# Mutating a minibinder against a Hedgehog/intein hint domain protein

The target was a Hedgehog/intein hint domain protein from Bacillota.

Target sequence: MSTKGASNRYPTTRNGNHRMTSGHINYAWAKAFNKRTLYDHFRRHGEQMKCDTQEAYAAKAVKFANTIDKKNCISFVAKNGTTFKFNKKDGTFAVIIKEKIVVTYFKPQEGIAYYRHQIELNKKK

Starting binder sequence: MSLADELEVIVNHLNRMEFDLEGILTALEVKMASGKGTGETKRLYREVMEIYDPVSKANRIFVRKFRREDRAERRRNGQ

Structure prediction before any mutation:
Amino acid sequence: MSTKGASNRYPTTRNGNHRMTSGHINYAWAKAFNKRTLYDHFRRHGEQMKCDTQEAYAAKAVKFANTIDKKNCISFVAKNGTTFKFNKKDGTFAVIIKEKIVVTYFKPQEGIAYYRHQIELNKKK
Amino acid sequence: MSLADELEVIVNHLNRMEFDLEGILTALEVKMASGKGTGETKRLYREVMEIYDPVSKANRIFVRKFRREDRAERRRNGQ
């Protein structure tokens, strides 16, 4: 008799199935969107990202940064620890610095070409 | 070259400018948010944003103009 087994079969704990395994980084752990520029990003991208408020925009950006999606998402980590993340399915792009802050979140019109351009700009650093 | 074609050229230029300005803003923001920016970094961010905003606005305007002219041309040509 073990309630442990039943608990583990239902929707698992949030962290139990989403733990980063060692050596695999498909996303950066983000705690927030950059407060100093949140308004700038919201006014530029909020409608595209289907967000009615700055708070919703910041929350969606952090959720994207923290979502593990090995099928659709690719990422690059620059020498300074900055992560560039791109979802190949829907075109979503984000930049997350090593301080665990999202600094941009939107869908570039150029899609993956924008992501590749960002990598080129940052691989010499 | 039709008017729709000329408008499309303008949109392509505005898209390229917006593409490049967005990248510069991102690089400056990474520096500032990482604590590696200076007062000059902040000033440059503001100056680039002042260029970005009118380019982005122009892009939206010309995309609408292009779409309207493209539809009108198709109607004139029986499409």

Every structure and binding effect described here was predicted by computer, not measured.

## Design 1: Position 49

The first mutation put tryptophan in place of Met49, which sat on the binder's second helix against the target's Asp40 and Arg44. The prediction was a worse binder than the starting design, which remained the running best. No reliable complex emerged, perhaps because the large ring did not fit where a flexible chain had.

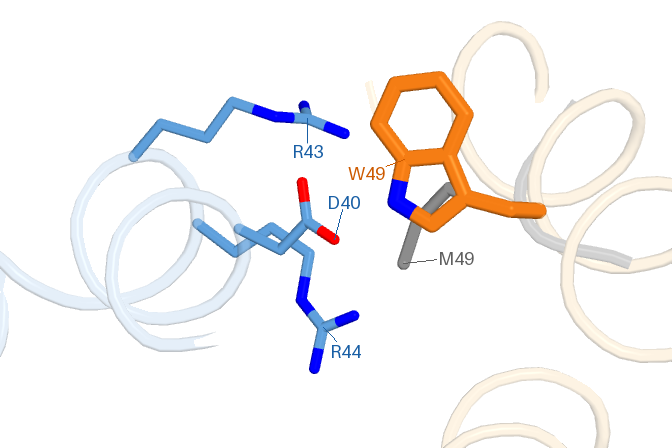
Tryptophan (orange) in place of Met49 (gray), overlaid on the earlier pose, with target Asp40, Arg43 and Arg44 (blue). The close-ups each come from a single predicted structure, whose polar contacts are dashed; the description keeps to bonds found in a majority of the models.

## Design 2: Position 22

Tryptophan went in place of Glu22, a first-helix residue that formed a salt bridge with the target's Arg44, hydrogen-bonded to its His45 and lay against its Phe106 and Tyr114. The computed consequence for binding was a large loss. The binder could not be placed with confidence, plausibly because tryptophan added bulk and removed the charge that paired with Arg44.

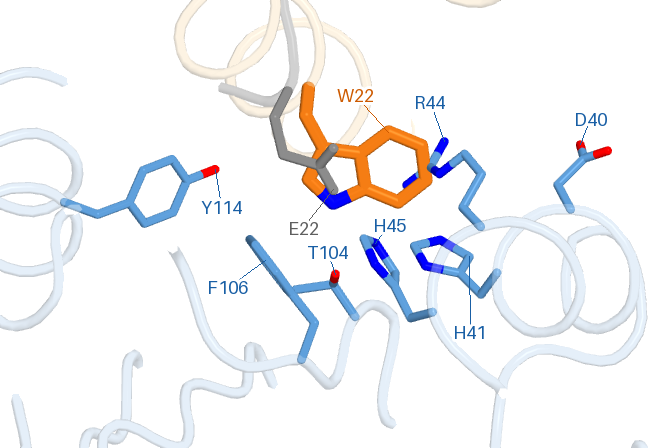
Tryptophan in place of Glu22, overlaid on the earlier pose, with target Arg44, His45, Phe106 and Tyr114.

## Design 3: Positions 22 and 33

This design had asparagine in place of Glu22 and isoleucine in place of Ala33, which grazed target Asn34, Ile97 and Val103. As modeled, the pair appeared to impair binding. The complex was uncertain. Neutral asparagine could not have kept the salt bridge, though isoleucine may also have contributed.

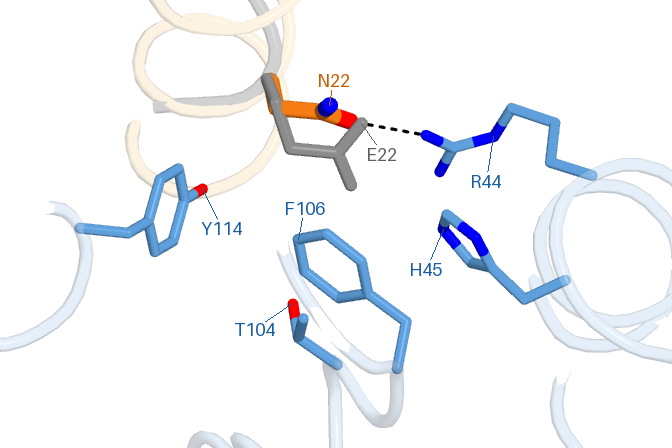
Asparagine in place of Glu22, near target Arg44, His45 and Tyr114.

## Design 4: Positions 29 and 49

Next came arginine in place of Met49 and tyrosine in place of Glu29. From the first helix, that glutamate hydrogen-bonded to target Asn34, Thr37 and His41 and touched target Val103. The model expected binding to fall sharply, and gave no dependable pose. Tyrosine may have disrupted the polar network, or arginine may have been repelled by the target's Arg44.

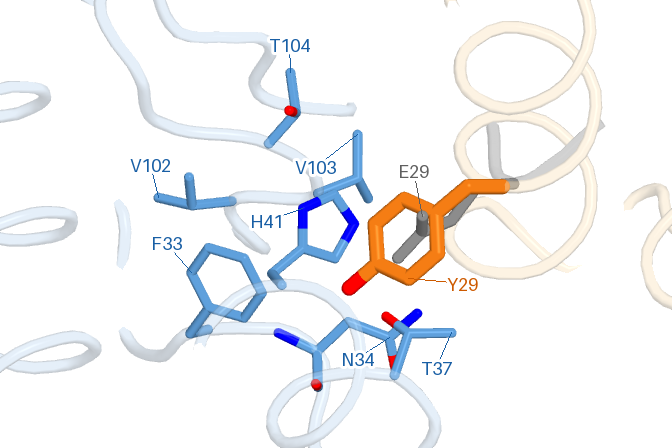
Tyrosine in place of Glu29, overlaid on the earlier pose, with target Asn34, Thr37, His41 and Val103.

## Design 5: Positions 15 and 29

Leucine in place of Glu29 was paired with glutamate in place of Asn15, which brushed target Gln109 and Glu110. Put simply, this binder was predicted to stick far less tightly. Its placement was unresolved, but leucine's side chain could not form hydrogen bonds, and the new glutamate risked repulsion from Glu110.

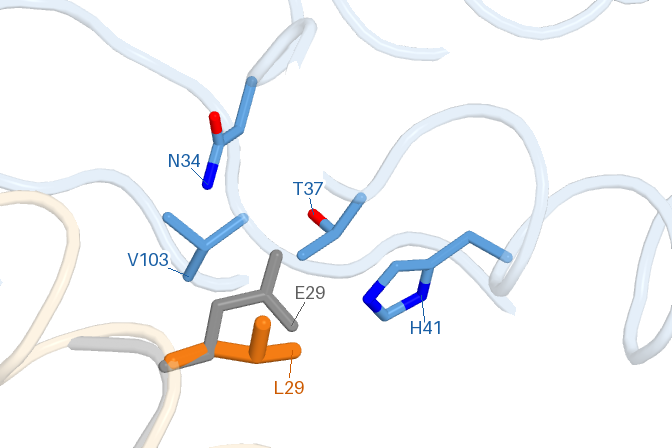
Leucine in place of Glu29, overlaid on the earlier pose, with target Asn34, Thr37, His41 and Val103.

## Design 6: Positions 22 and 33

Here leucine stood in place of the salt-bridging Glu22, and isoleucine in place of the peripheral Ala33. The computed verdict was strongly detrimental, with no convincing complex. Only position 22 differed from design 3, suggesting that this site tolerated a hydrocarbon even less than a neutral amide.

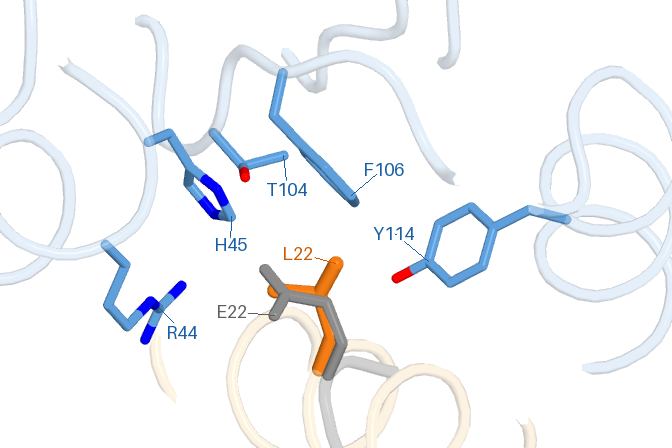
Leucine in place of Glu22, overlaid on the earlier pose, with target Arg44, His45 and Phe106.

## Design 7: Positions 22 and 25

This design put aspartate in place of Glu22 and methionine in place of Leu25, which only skimmed target Arg44. It was predicted to be a worse binder. Asp22 kept the salt bridge and hydrogen-bonded to target Tyr114, but lost the contacts with target His45 and Phe106. Met25 stayed marginal, and binder Tyr45 lost its hydrogen bond to target Asp40. Glutamate's reach may have mattered along with its charge, although neither mutation was tested alone.

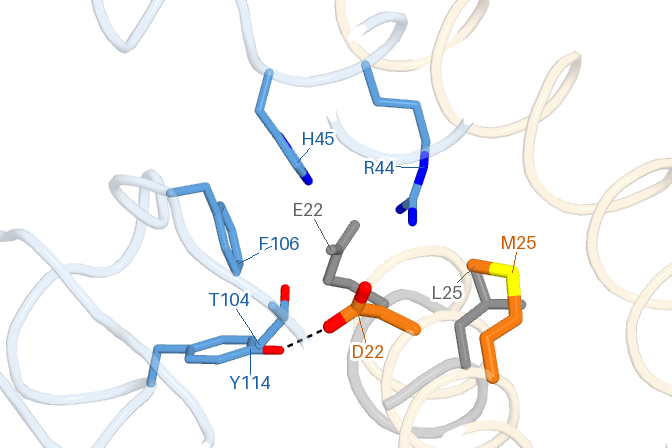
Aspartate in place of Glu22 and methionine in place of Leu25, with target Arg44, His45 and Tyr114.

## Design 8: Position 53

Isoleucine went in place of Asp53, the second-helix salt-bridge partner of target Arg43. The modeled result was a loss of binding. Ile53 hardly reached Arg43, and the hydrogen bonds from binder Glu29 to target Asn34 and from binder Tyr45 to target Asp40 disappeared. The missing charge pair was the likeliest cause.

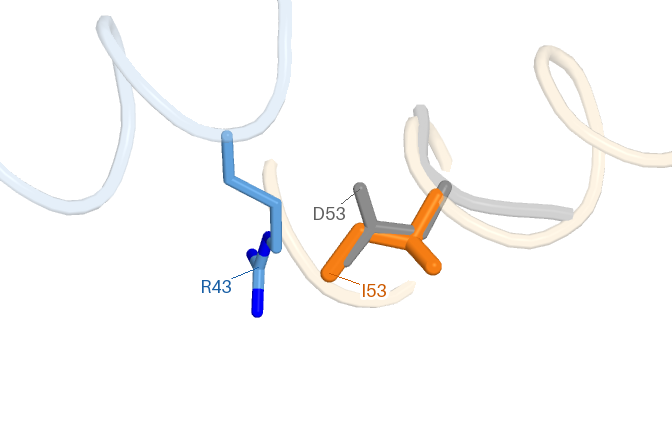
Isoleucine in place of Asp53, beside target Arg43.

## Design 9: Positions 34 and 53

Glutamate in place of Asp53 came with tyrosine in place of Ser34, a first-helix residue in faint contact with target Ile97 and Glu99. Together they appeared to weaken binding in the model. Yet Glu53 kept the salt bridge, while Tyr34 hydrogen-bonded to target Thr82 and the backbone of target Asn80, Thr82 and Lys98, and rested against the stretch from Ile97 to Glu99. These contacts did not explain the result.

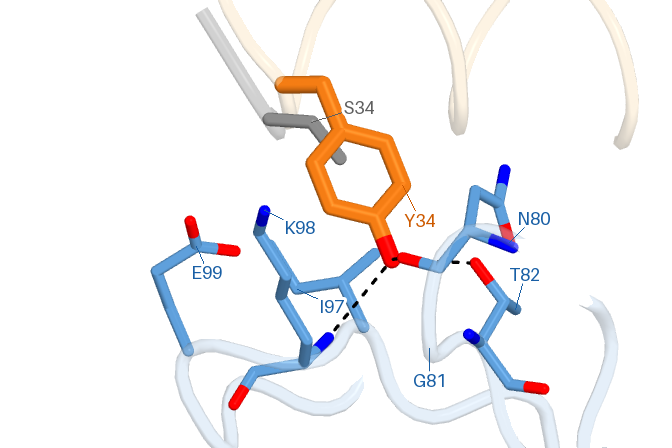
Tyrosine in place of Ser34, with target Asn80, Thr82, Ile97, Lys98 and Glu99.

## Design 10: Position 49

The sole mutation was leucine in place of Met49, the residue lying against target Asp40 and Arg44. The model expected binding to rise, and this design became the running best. Leu49 had the same partners, so the gain may have come from a compact, less flexible side chain giving up less freedom on binding.

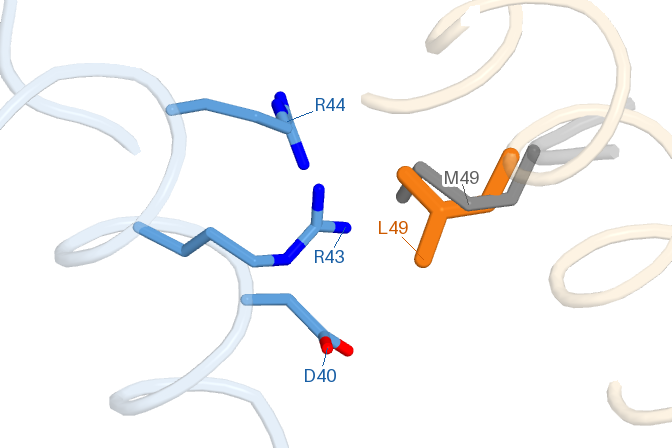
Leucine in place of Met49, with target Asp40, Arg43 and Arg44.

## Design 11: Positions 15 and 49

Tyrosine went in place of the new Leu49, and threonine in place of Asn15, at the fringe of target Gln109 and Glu110. This binder was predicted to hold on much less tightly, and no trustworthy pose was found. As with tryptophan, an aromatic ring may have crowded position 49, though threonine's share was unknown.

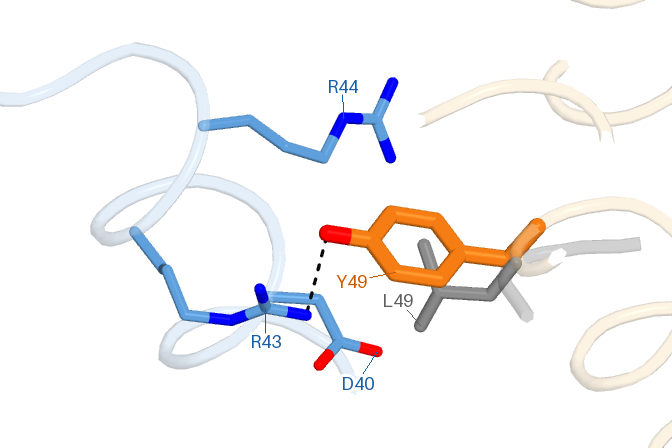
Tyrosine in place of Leu49, with target Asp40, Arg43 and Arg44.

## Design 12: Positions 22 and 45

Isoleucine in place of Glu22 accompanied threonine in place of Tyr45, which leaned on target Thr37 and hydrogen-bonded to target Asp40 from the second helix. The calculation judged the pair highly detrimental. The complex was poorly defined, probably because isoleucine lacked the acid group, threonine lacked tyrosine's reach, or both.

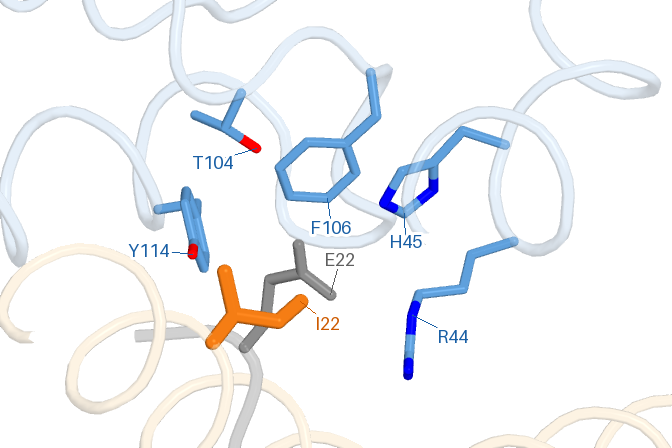
Isoleucine in place of Glu22, with target Arg44, His45 and Phe106.

## Design 13: Positions 3 and 19

On the first helix, lysine went in place of Leu3, which had no stable target contact, and aspartate in place of Phe19, which rested on target Glu110, Tyr114 and His117. The prediction was a far better binder, and both mutations joined Leu49 in the running best.

Asp19 hydrogen-bonded to the backbone of target Gln109 and Glu110 and nestled against target Pro108, Gln109 and Tyr114. Binder Asn15 and Arg16 now lay against Gln109 and Glu110, respectively. The backbone of binder Gly23 hydrogen-bonded to Tyr114, which binder Glu22 no longer pressed against. A short carboxylate suits a loop's exposed backbone amides, and that may have outweighed the like charge of Glu110 nearby. Lys3 made no lasting contact, but its effect was not separated from aspartate's.

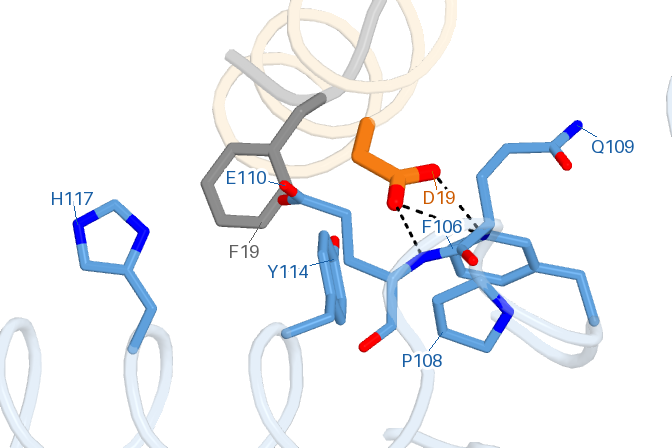
Aspartate in place of Phe19, with target Pro108, Gln109, Glu110, Tyr114 and His117.

## Design 14: Positions 27 and 60

This design had serine in place of Ala27 and glutamate in place of Arg60, neither of which consistently touched the target. The computed effect on binding was negligible, and the running best stood. Ser27 just grazed target Lys125 and Glu60 found no steady partner, so both were probably too peripheral to matter.

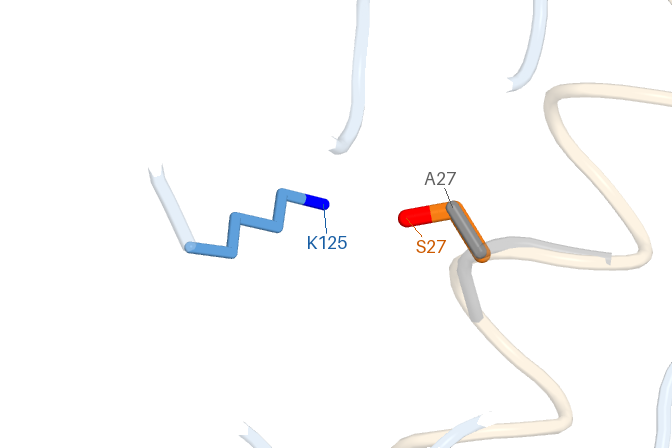
Serine in place of Ala27, near target Lys125.

## Design 15: Positions 4 and 59

Valine went in place of Ala4, which had no regular target partner, and arginine in place of Asn59, which brushed target Gln109 from the second helix. The modeled pair appeared to enhance binding, and both entered the running best. Arg59 lay against Gln109 and hydrogen-bonded to it, and binder Glu18 gained a hydrogen bond there too. Val4 stayed off the interface. Arginine's reach was a plausible explanation, though it was not tested alone.

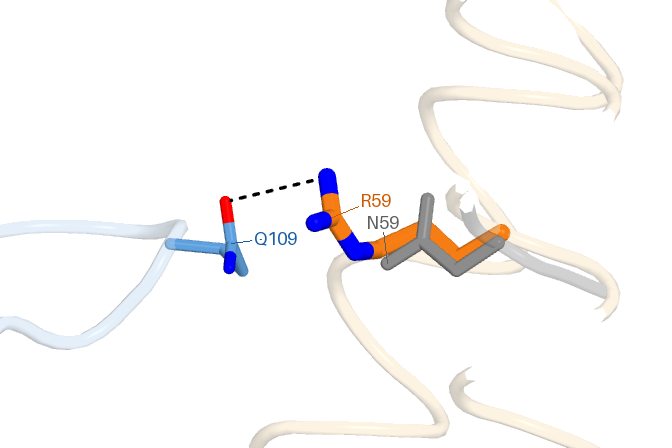
Arginine in place of Asn59, beside target Gln109.

## Design 16: Positions 18 and 59

Those partners of target Gln109 were changed together, with valine in place of Glu18 and glutamine in place of Arg59. The model expected binding to hold about level, and the running best was kept. Val18 made no persistent contact and Gln59 scarcely met Gln109. The lost hydrogen bonds thus seemed dispensable, casting doubt on them as the explanation for design 15.

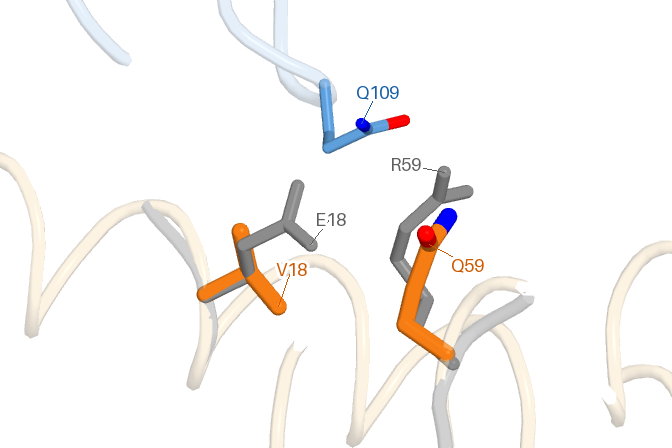
Glutamine in place of Arg59 and valine in place of Glu18, with target Gln109.

## The overall best design

Design 15 was the overall best, carrying Lys3, Val4, Asp19, Leu49 and Arg59. It was predicted to bind far better than the starting design. Its confidently modeled interface also included salt bridges from binder Arg16 to target Glu110 and from binder Arg46 to target Asp40.

Final binder sequence: MSKVDELEVIVNHLNRMEDDLEGILTALEVKMASGKGTGETKRLYREVLEIYDPVSKARRIFVRKFRREDRAERRRNGQ

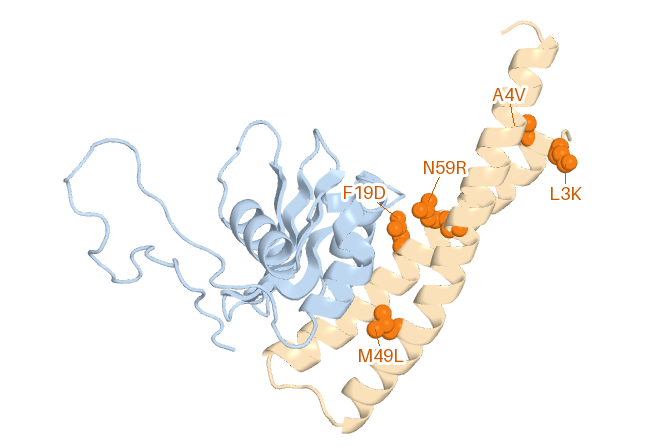
The final complex, with the target in pale blue, the binder in pale orange and the mutated side chains as orange spheres.

## What this target wanted from a binder

The predictions favored well-placed acids on the binder: glutamate at 22 for target Arg44 and His45, glutamate at 29 for target Asn34, Thr37 and His41, aspartate at 53 for target Arg43, and aspartate at 19 for the target's loop backbone at Gln109 and Glu110. The evidence for 19 and 29 came only from paired mutations. Position 49 did best with compact, hydrophobic leucine. Binder Thr26, Val30, Tyr45 and Tyr52 supplied further packing, though none was tested alone, while hydrogen bonds from 18 and 59 appeared optional.

The predictions argued against aromatic rings at 49, shortening Glu22, and trading the acids at 22, 29 or 53 for uncharged side chains. Extra contacts, such as those from tyrosine at 34, did not guarantee stronger predicted binding.